# Fitting a minibinder to a pyridoxamine 5'-phosphate oxidase-like protein

A tyrosine stands out on one strand of the target, a pyridoxamine 5'-phosphate oxidase-like protein from Actinomycetes. Its ring offers a packing surface and its hydroxyl a hydrogen bond, and a 65-residue minibinder meets it with both a strand and a helix. Every structure and every effect on binding described here comes from computation rather than experiment.

Target sequence: MSVKVDLDQLADALADFAFAYLITVGDDFRAHTVAVDPVLTDGVIGVGTAGRHTRTNLVGHPAVTVIWPPREPGGYSLIVDGTGELAGDEVRVVPSRAVLHRKAAPESPAASSGHLHDCVPIEES

Starting binder: DNIFEFFRYDSSGELIAKLVYDRDKDEFTLESNKPPAEVKRLSRELLAEAFDFFRKNGIKILAEQ

In silico complex, binder last:
């Protein structure tokens, strides 16, 4: 379930989160996701230095996502969609949309069917 | 073993995405044959499921250490 976060409230929402991941997509339709330490300044998210794979993806596909994991079980993730900008090796994300998201509560097991955790044989190798 | 796999199926039961987490590198990779916009959406949905799974099972993400 998702709850919209207005962008002018993004700084307040971030107070409950610590670290994040930057999601980029390549021409091969693979998404590459790496840990970042984001800093919000004047409505723009600085995510620091990016490796070659992330930079290559950004050049071809500037639409990116930053996701903050929940701090506790059953908690919300913060998800920010935006446009990635490169300055040399440095990446910034200009947000366009933000939501708080969590897995549906188990009071509706049928509604949670098809999610990875509930319906997929999740076999760690 | 430090590799975790998560799968997404469509409403007809067809496999549409696989998310792989390499805990040693703290990196996720999504594989899908969908267009880039759908791949990004699937990535964030599967990442949210993976984070929930790790939290509920006490699995620490490398960035938390």
């Amino acid at each position: 379930m998702s709850v919209k976060v207005d962008l002018d409230q993004l700084a307040d929402a971030l107070a409950d989160f610590a670290f994040a991941y930057l999601i980029t997509v390549g021409d091969d339709f693979r998404a590459h996701t790496v840990a970042v330490d984001p800093v919000l300044t004047d409505g723009v998210i600085g995510v620091g230095t990016a490796g070659r794979h992330t930079r290559t993806n950004l050049v071809g596909h500037p639409a990116v996502t930053v996701i903050w994991p929940p701090r506790e079980p059953g908690g919300y993730s913060l998800i920010v969609d935006g446009t990635g900008e490169l300055a040399g090796d440095e990446v910034r994300v200009v947000p366009s949309r933000a939501v708080l998201h969590r897995k549906a509560a188990p009071e509706s097991p049928a509604a949670s069917s098809g999610h990875l955790h509930d319906c997929v044989p999740i076999e760690e190798s | 073993d430090n590799i975790f796999e998560f799968f997404r199926y469509d409403s007809s039961g067809e496999l549409i995405a696989k998310l792989v987490y390499d805990r040693d590198k703290d990196e996720f990779t999504l594989e899908s044959n969908k267009p880039p916009a759908e791949v990004k959406r699937l990535s964030r949905e599967l990442l949210a499921e993976a984070f929930d799974f790790f939290r509920k099972n006490g699995i620490k993400i490398l960035a938390e250490q």

Each candidate is compared with the working design, the best so far, and its mutations are carried forward only if it ranks higher.

## The loops and the start of the helix

Problem: What happens to affinity when serine 32 to methionine is introduced into the binder?

Solution: Predicted affinity falls. Either loop residue only grazes target Phe29, while binder Pro36, Val39 and Arg44 lose their packing on target His61, Ala31 and Thr65, respectively. The longer side chain may unsettle the neighbouring helix.

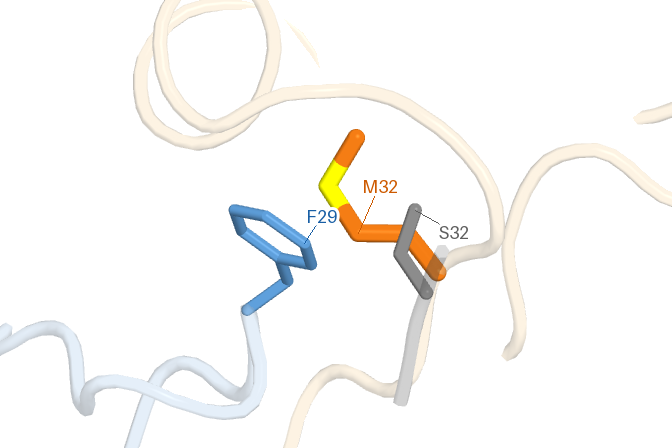
Serine 32 to methionine, with the old side chain gray, the new one orange and target Phe29 blue. Each close-up shows one of several predicted models, with close polar atoms joined by dashes; the discussion ignores those that don't recur across predictions.

Problem: How does the glutamate 64 to tyrosine candidate compare with the working design?

Solution: It falls short in predicted affinity. This loop position still rests on target Phe19, but the binder shifts, bringing its Ala63 against target Tyr21. The added contact evidently does not make for a better overall fit.

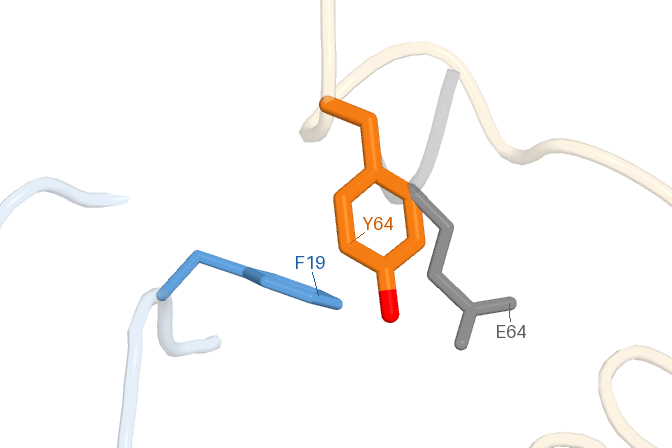
Glutamate 64 to tyrosine, beside target Phe19.

Problem: Do isoleucine 3 to valine and glutamate 64 to leucine together undermine the working design?

Solution: Yes, severely, according to the prediction. Beforehand, Ile3 on the binder's first strand skims target Glu124, and binder Glu64 lies against target Phe19. The candidate cannot be placed reliably on the target, and neither mutation can be blamed alone.

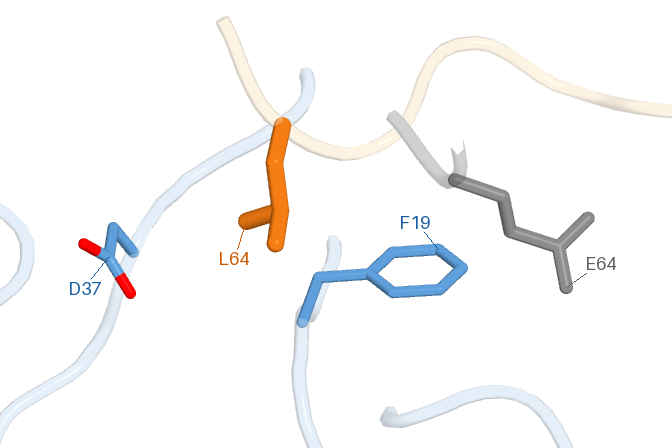
Glutamate 64 to leucine, laid onto the earlier pose near target Phe19 and Asp37.

Problem: What does valine 39 to tryptophan do to affinity?

Solution: Computed affinity falls sharply. Val39, on the binder's helix, nestles among target Val25, Phe29 and Ala31. With tryptophan, no dependable binding arrangement emerges, probably because its double ring is too large for that space.

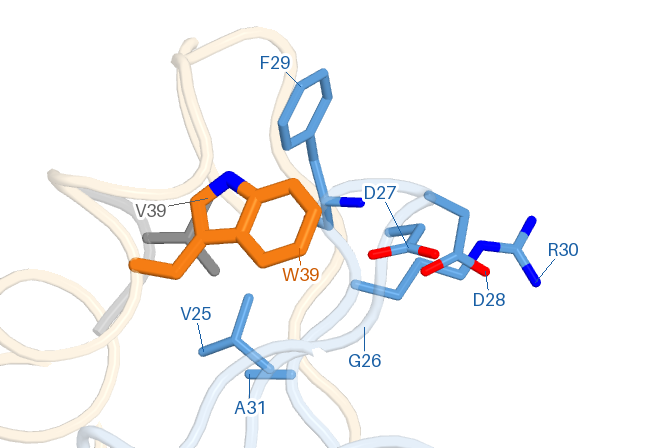
Valine 39 to tryptophan, overlaid on the earlier pose among target Val25, Phe29 and Ala31.

Problem: How does a candidate combining glutamate 31 to histidine with lysine 34 to leucine compare?

Solution: It closely matches the working design in the prediction. On the binder's third strand, His31 trades a salt bridge to target Arg30 for a hydrogen bond and keeps the packing, apparently an even exchange. Loop position 34 merely brushes target Phe29 either way, and binder Pro36 leaves target His61.

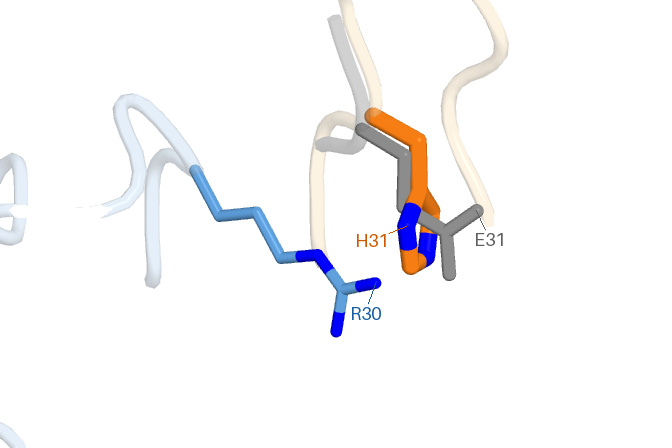
Glutamate 31 to histidine, beside target Arg30.

## The helix against the target's sheet

Problem: Do lysine 40 to leucine and phenylalanine 53 to tyrosine undercut the working design?

Solution: No, they greatly improve predicted binding, and both are carried forward. Where binder Lys40 packs only on target Val25, Leu40 also reaches Ile23, Ala63 and Val64, a nonpolar patch that should suit leucine better than a charged side chain. Further along the helix, Tyr53 meets target Pro121, whereas phenylalanine has no lasting partner. The gain belongs to the pair, since neither is tested alone.

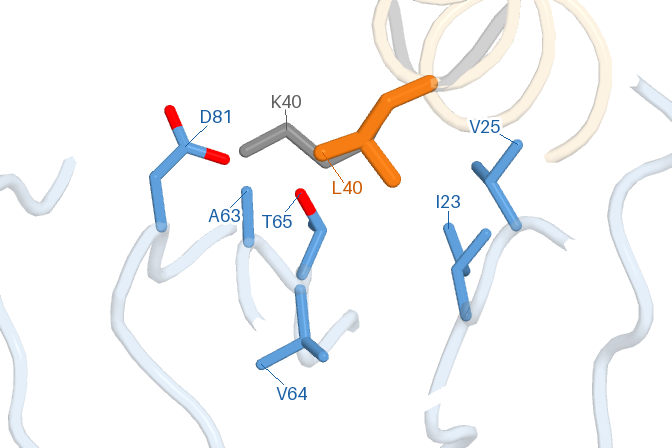
Lysine 40 to leucine, with target Ile23, Val25, Ala63 and Val64.

Problem: What happens to affinity with valine 39 to isoleucine?

Solution: Predicted affinity rises, and Ile39 joins the working design. It keeps valine's target partners, Val25, Phe29 and Ala31. Binder Ser32 gains a backbone hydrogen bond with target Phe29, while binder Pro36 stops packing there. One extra carbon seems to fill a space that tryptophan overfills.

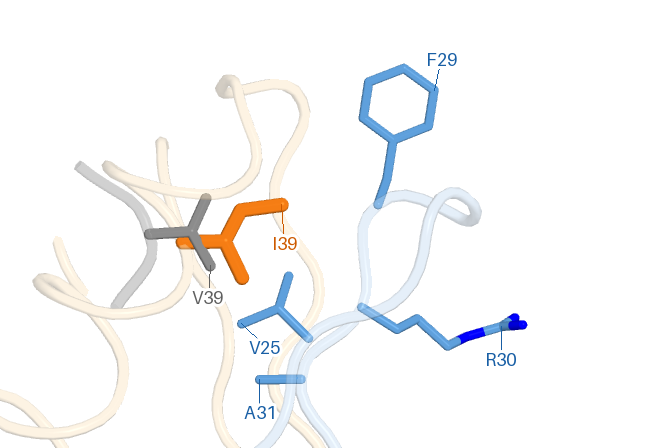
Valine 39 to isoleucine, among target Val25, Phe29 and Ala31.

Problem: How does leucine 40 to phenylalanine, paired with arginine 44 to tryptophan, measure up?

Solution: It falls short in modelled affinity. Binder Phe40 adds target Thr65 to its partners, and Trp44 lies on target Ile79 and His101, giving up arginine's salt bridge to target Asp81. The binder shifts and loses contacts, including the backbone bond to target Phe29. Added bulk, the missing charge pair or both may be responsible.

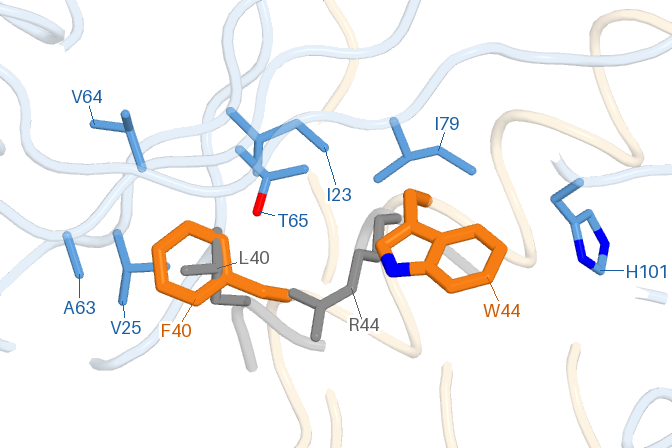
Leucine 40 to phenylalanine and arginine 44 to tryptophan, with target Ile23, Val25, Thr65, Ile79 and His101.

## The strands and the nonpolar centre

Problem: Does threonine 29 to glutamate undermine the working design?

Solution: No, predicted binding keeps pace. Thr29, on the binder's third strand, lightly touches target Arg30, Ala31 and His32, while glutamate packs on His32 and hydrogen bonds to it. That bond may simply replace similar ones with water.

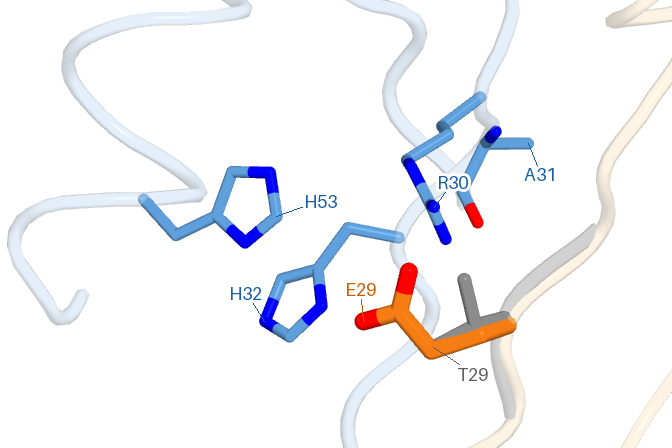
Threonine 29 to glutamate, near target Arg30, Ala31 and His32.

Problem: What happens to affinity on changing the binder's tyrosine 21 to phenylalanine?

Solution: Computed affinity falls. Without its hydroxyl, this second-strand residue loses a faint contact with the target's own Tyr21, while binder Leu40 gains target Thr65. These small changes do not clearly explain the decline.

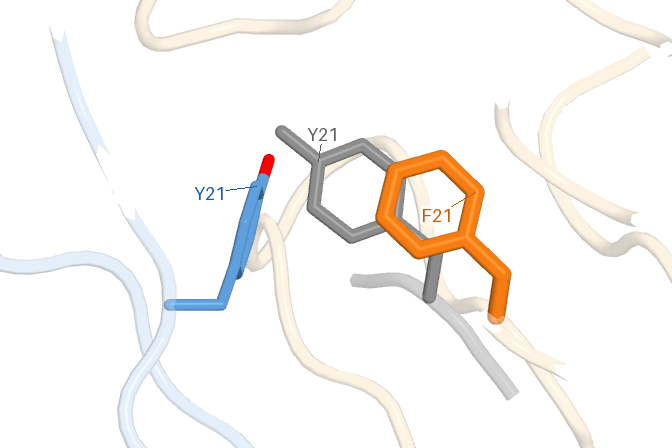
Binder tyrosine 21 to phenylalanine, near target Tyr21.

Problem: How does the isoleucine 61 to methionine candidate compare?

Solution: It outperforms the working design in predicted affinity, and Met61 is kept. Isoleucine in this loop rests on target Phe19 and Pro69, and methionine reaches target Tyr21 as well. Its flexible, sulfur-bearing chain plausibly fits the aromatic rings better. Binder Glu27 also gains packing on target His32.

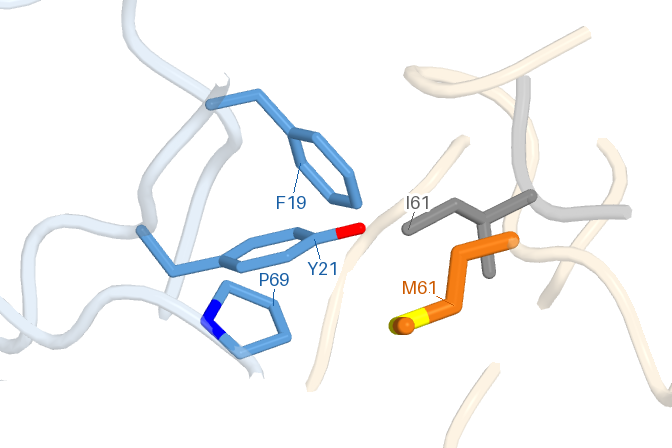
Isoleucine 61 to methionine, with target Phe19, Tyr21 and Pro69.

Problem: Does leucine 47 to arginine undermine what the working design does well?

Solution: Yes, predicted binding suffers badly. From the middle of the binder's helix, Leu47 presses on target Ile23, Thr33 and Ile67. Arginine yields no trustworthy model of the complex, likely because it forces a long, charged side chain into a largely nonpolar site.

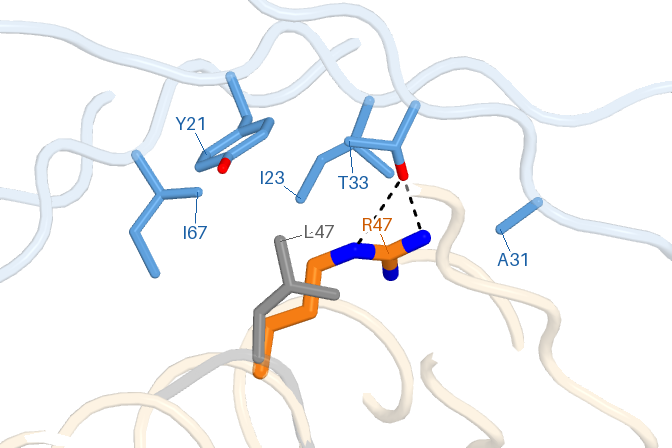
Leucine 47 to arginine, with target Ile23, Thr33 and Ile67.

## Around the rim of the interface

Problem: What do glutamate 5 to lysine and glutamate 49 to lysine do to affinity?

Solution: Modelled affinity holds steady. Neither glutamate has a persistent partner. Lys5, on the binder's first strand, packs on target Ile122 and forms a salt bridge with Glu124, while Lys49 on its helix skims target His117 and Cys119. Contacts near the end of the target's chain appear to add little here.

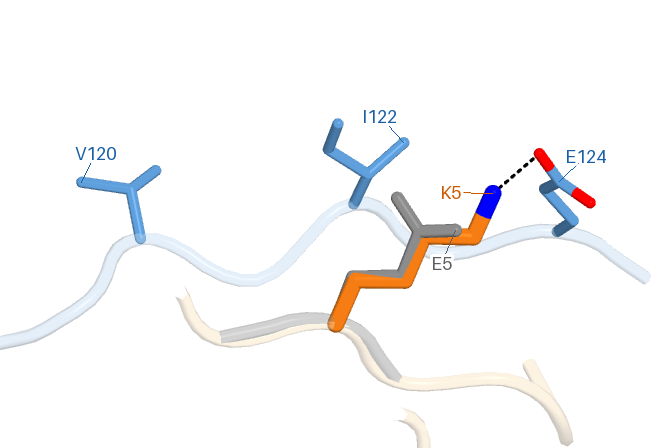
Glutamate 5 to lysine, near target Val120, Ile122 and Glu124.

Problem: How does glutamate 64 to aspartate fare against the working design?

Solution: The two are closely matched in the prediction. The shorter acid still lies against target Phe19. Since the tyrosine and leucine candidates both rank lower, this position may prefer an acid, although no charged partner explains why.

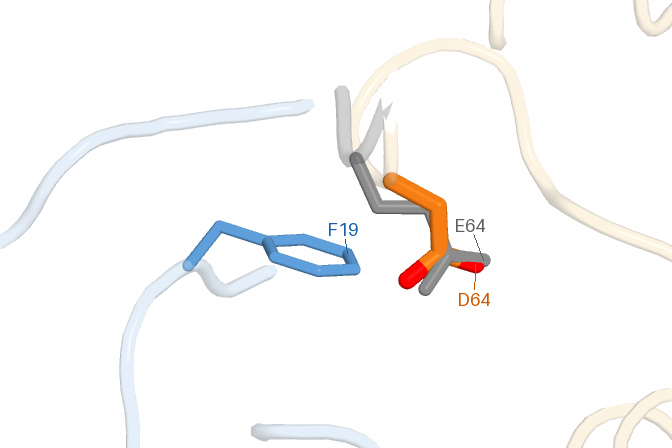
Glutamate 64 to aspartate, beside target Phe19.

Problem: Does glutamate 31 to lysine weaken the working design?

Solution: No, it keeps pace in computed affinity. The salt bridge to target Arg30 gives way to two neighbouring positive charges, yet the packing remains. Together with the histidine candidate, this suggests that charge matters little here.

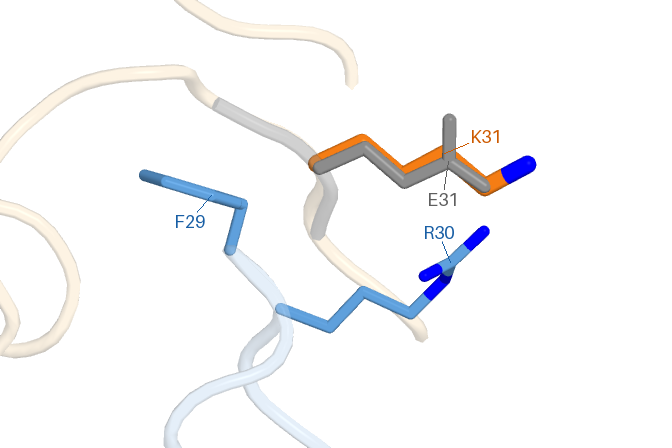
Glutamate 31 to lysine, with target Phe29 and Arg30.

Problem: What happens to affinity with arginine 44 to lysine and glutamate 49 to tyrosine?

Solution: Predicted affinity stays level. Binder Lys44 preserves the salt bridge to target Asp81 and the packing on Thr65, and adds Ile79, so it seems a fair substitute. Previously unengaged, binder position 49 now meets target Lys103 and Asp118. Binder Asp52 gains a hydrogen bond to the backbone of target Gly74, but binder Lys56 nears target Lys103, a repulsion that may offset the gains.

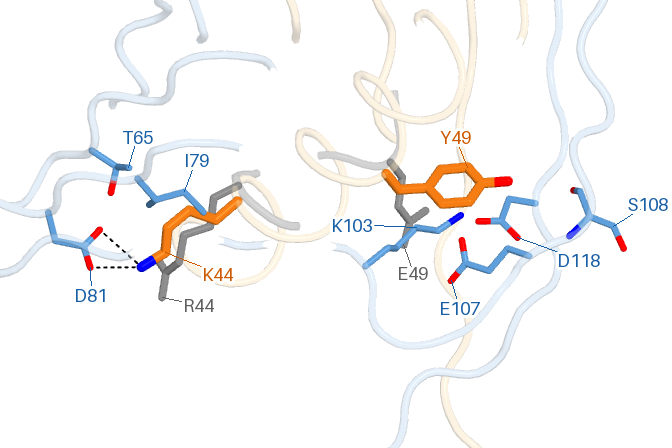
Arginine 44 to lysine and glutamate 49 to tyrosine, with target Thr65, Ile79, Asp81, Lys103 and Asp118.

Problem: How does the aspartate 1 to serine candidate compare?

Solution: Its expected affinity is about the same. Aspartate at the binder's tip has no regular partner, whereas serine meets target Glu124 and Ser125. Chain ends are often mobile, which may limit the value of this contact.

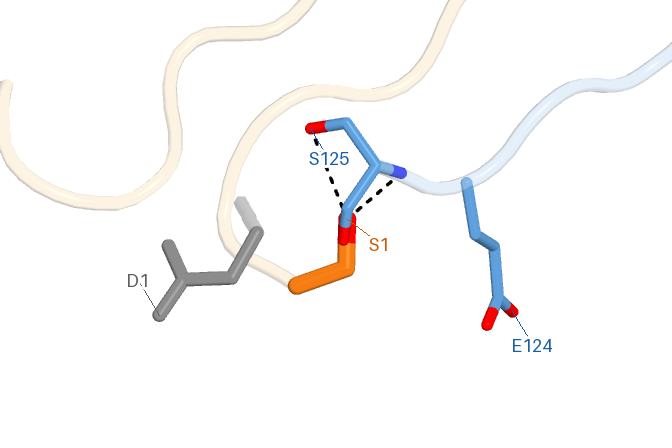
Aspartate 1 to serine, near target Glu124 and Ser125.

Problem: Does serine 11 to aspartate undermine the working design?

Solution: No, modelled binding keeps up. Serine in this loop makes no sustained contact, and aspartate only brushes target His115, probably too lightly to matter.

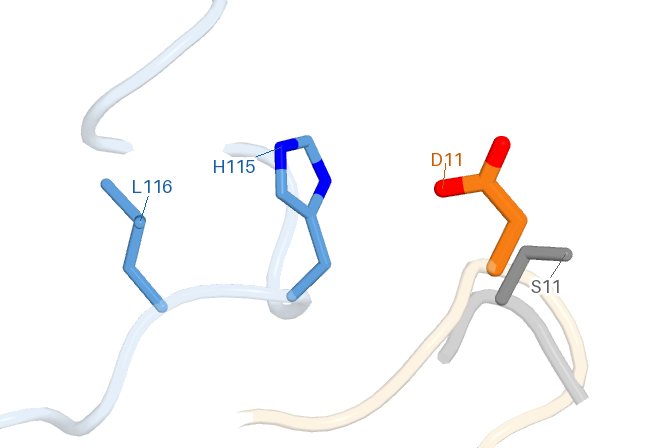
Serine 11 to aspartate, near target His115 and Leu116.

Problem: What do serine 11 to lysine and methionine 61 to glutamine do to affinity?

Solution: Predicted affinity falls. Binder position 11 remains unengaged. Gln61 keeps target Phe19 and Tyr21 but loses Pro69, and binder Glu27 leaves target His32. A polar amide on this nonpolar patch is the likelier cause, though the mutations are not tested separately.

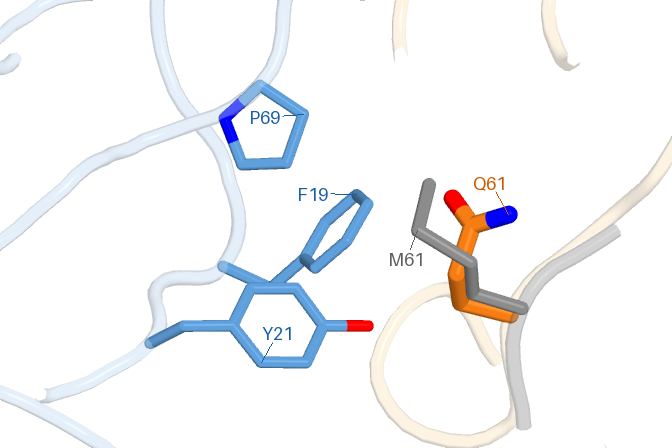
Methionine 61 to glutamine, with target Phe19, Tyr21 and Pro69.

## The whole interface

The best design overall carries valine 39 to isoleucine, lysine 40 to leucine, phenylalanine 53 to tyrosine and isoleucine 61 to methionine. It ranks far above the start in predicted binding, and its interface is modelled with confidence.

Final binder: DNIFEFFRYDSSGELIAKLVYDRDKDEFTLESNKPPAEILRLSRELLAEAFDYFRKNGIKMLAEQ

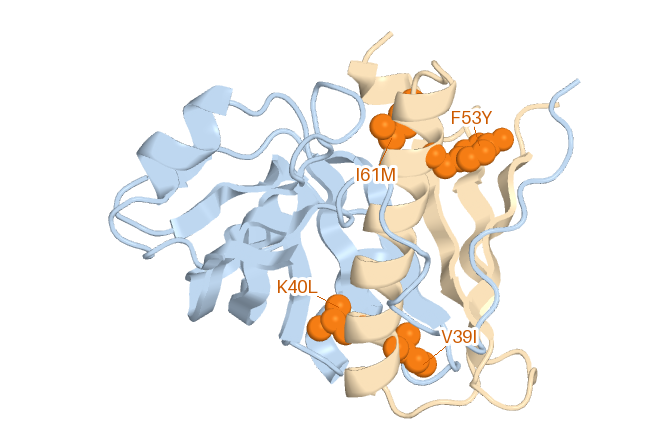
The final complex, with the target pale blue, the binder pale orange and side chains that differ from the start as orange spheres.

The predictions favor a binder that pairs a strand with the target's sheet and lays a helix across its nonpolar face. Binder Phe28, Leu30 and Ser32 form backbone hydrogen bonds with target Thr33, Ala31 and Phe29, respectively. Binder Asp26, Phe28, Phe51 and Met61 surround target Tyr21, and binder Arg55 bonds to the backbone of target Pro70.

Along the binder's helix, they favor medium-sized nonpolar side chains: isoleucine at 39, leucine at 47, and leucine at 40, whose gain comes jointly with Tyr53. Position 44 is served by arginine or lysine facing target Asp81. Elsewhere in the binder, they favor flexible methionine at 61, small serine at 32, tyrosine at 21 and an acid at 64.

The changes to avoid, by these predictions, are tryptophan at 39, large rings at 40 and 44 together, arginine at 47 and probably a polar side chain at 61. Extra contacts and charge swaps at the rim leave computed affinity about the same, so a close fit on the nonpolar face appears to matter most.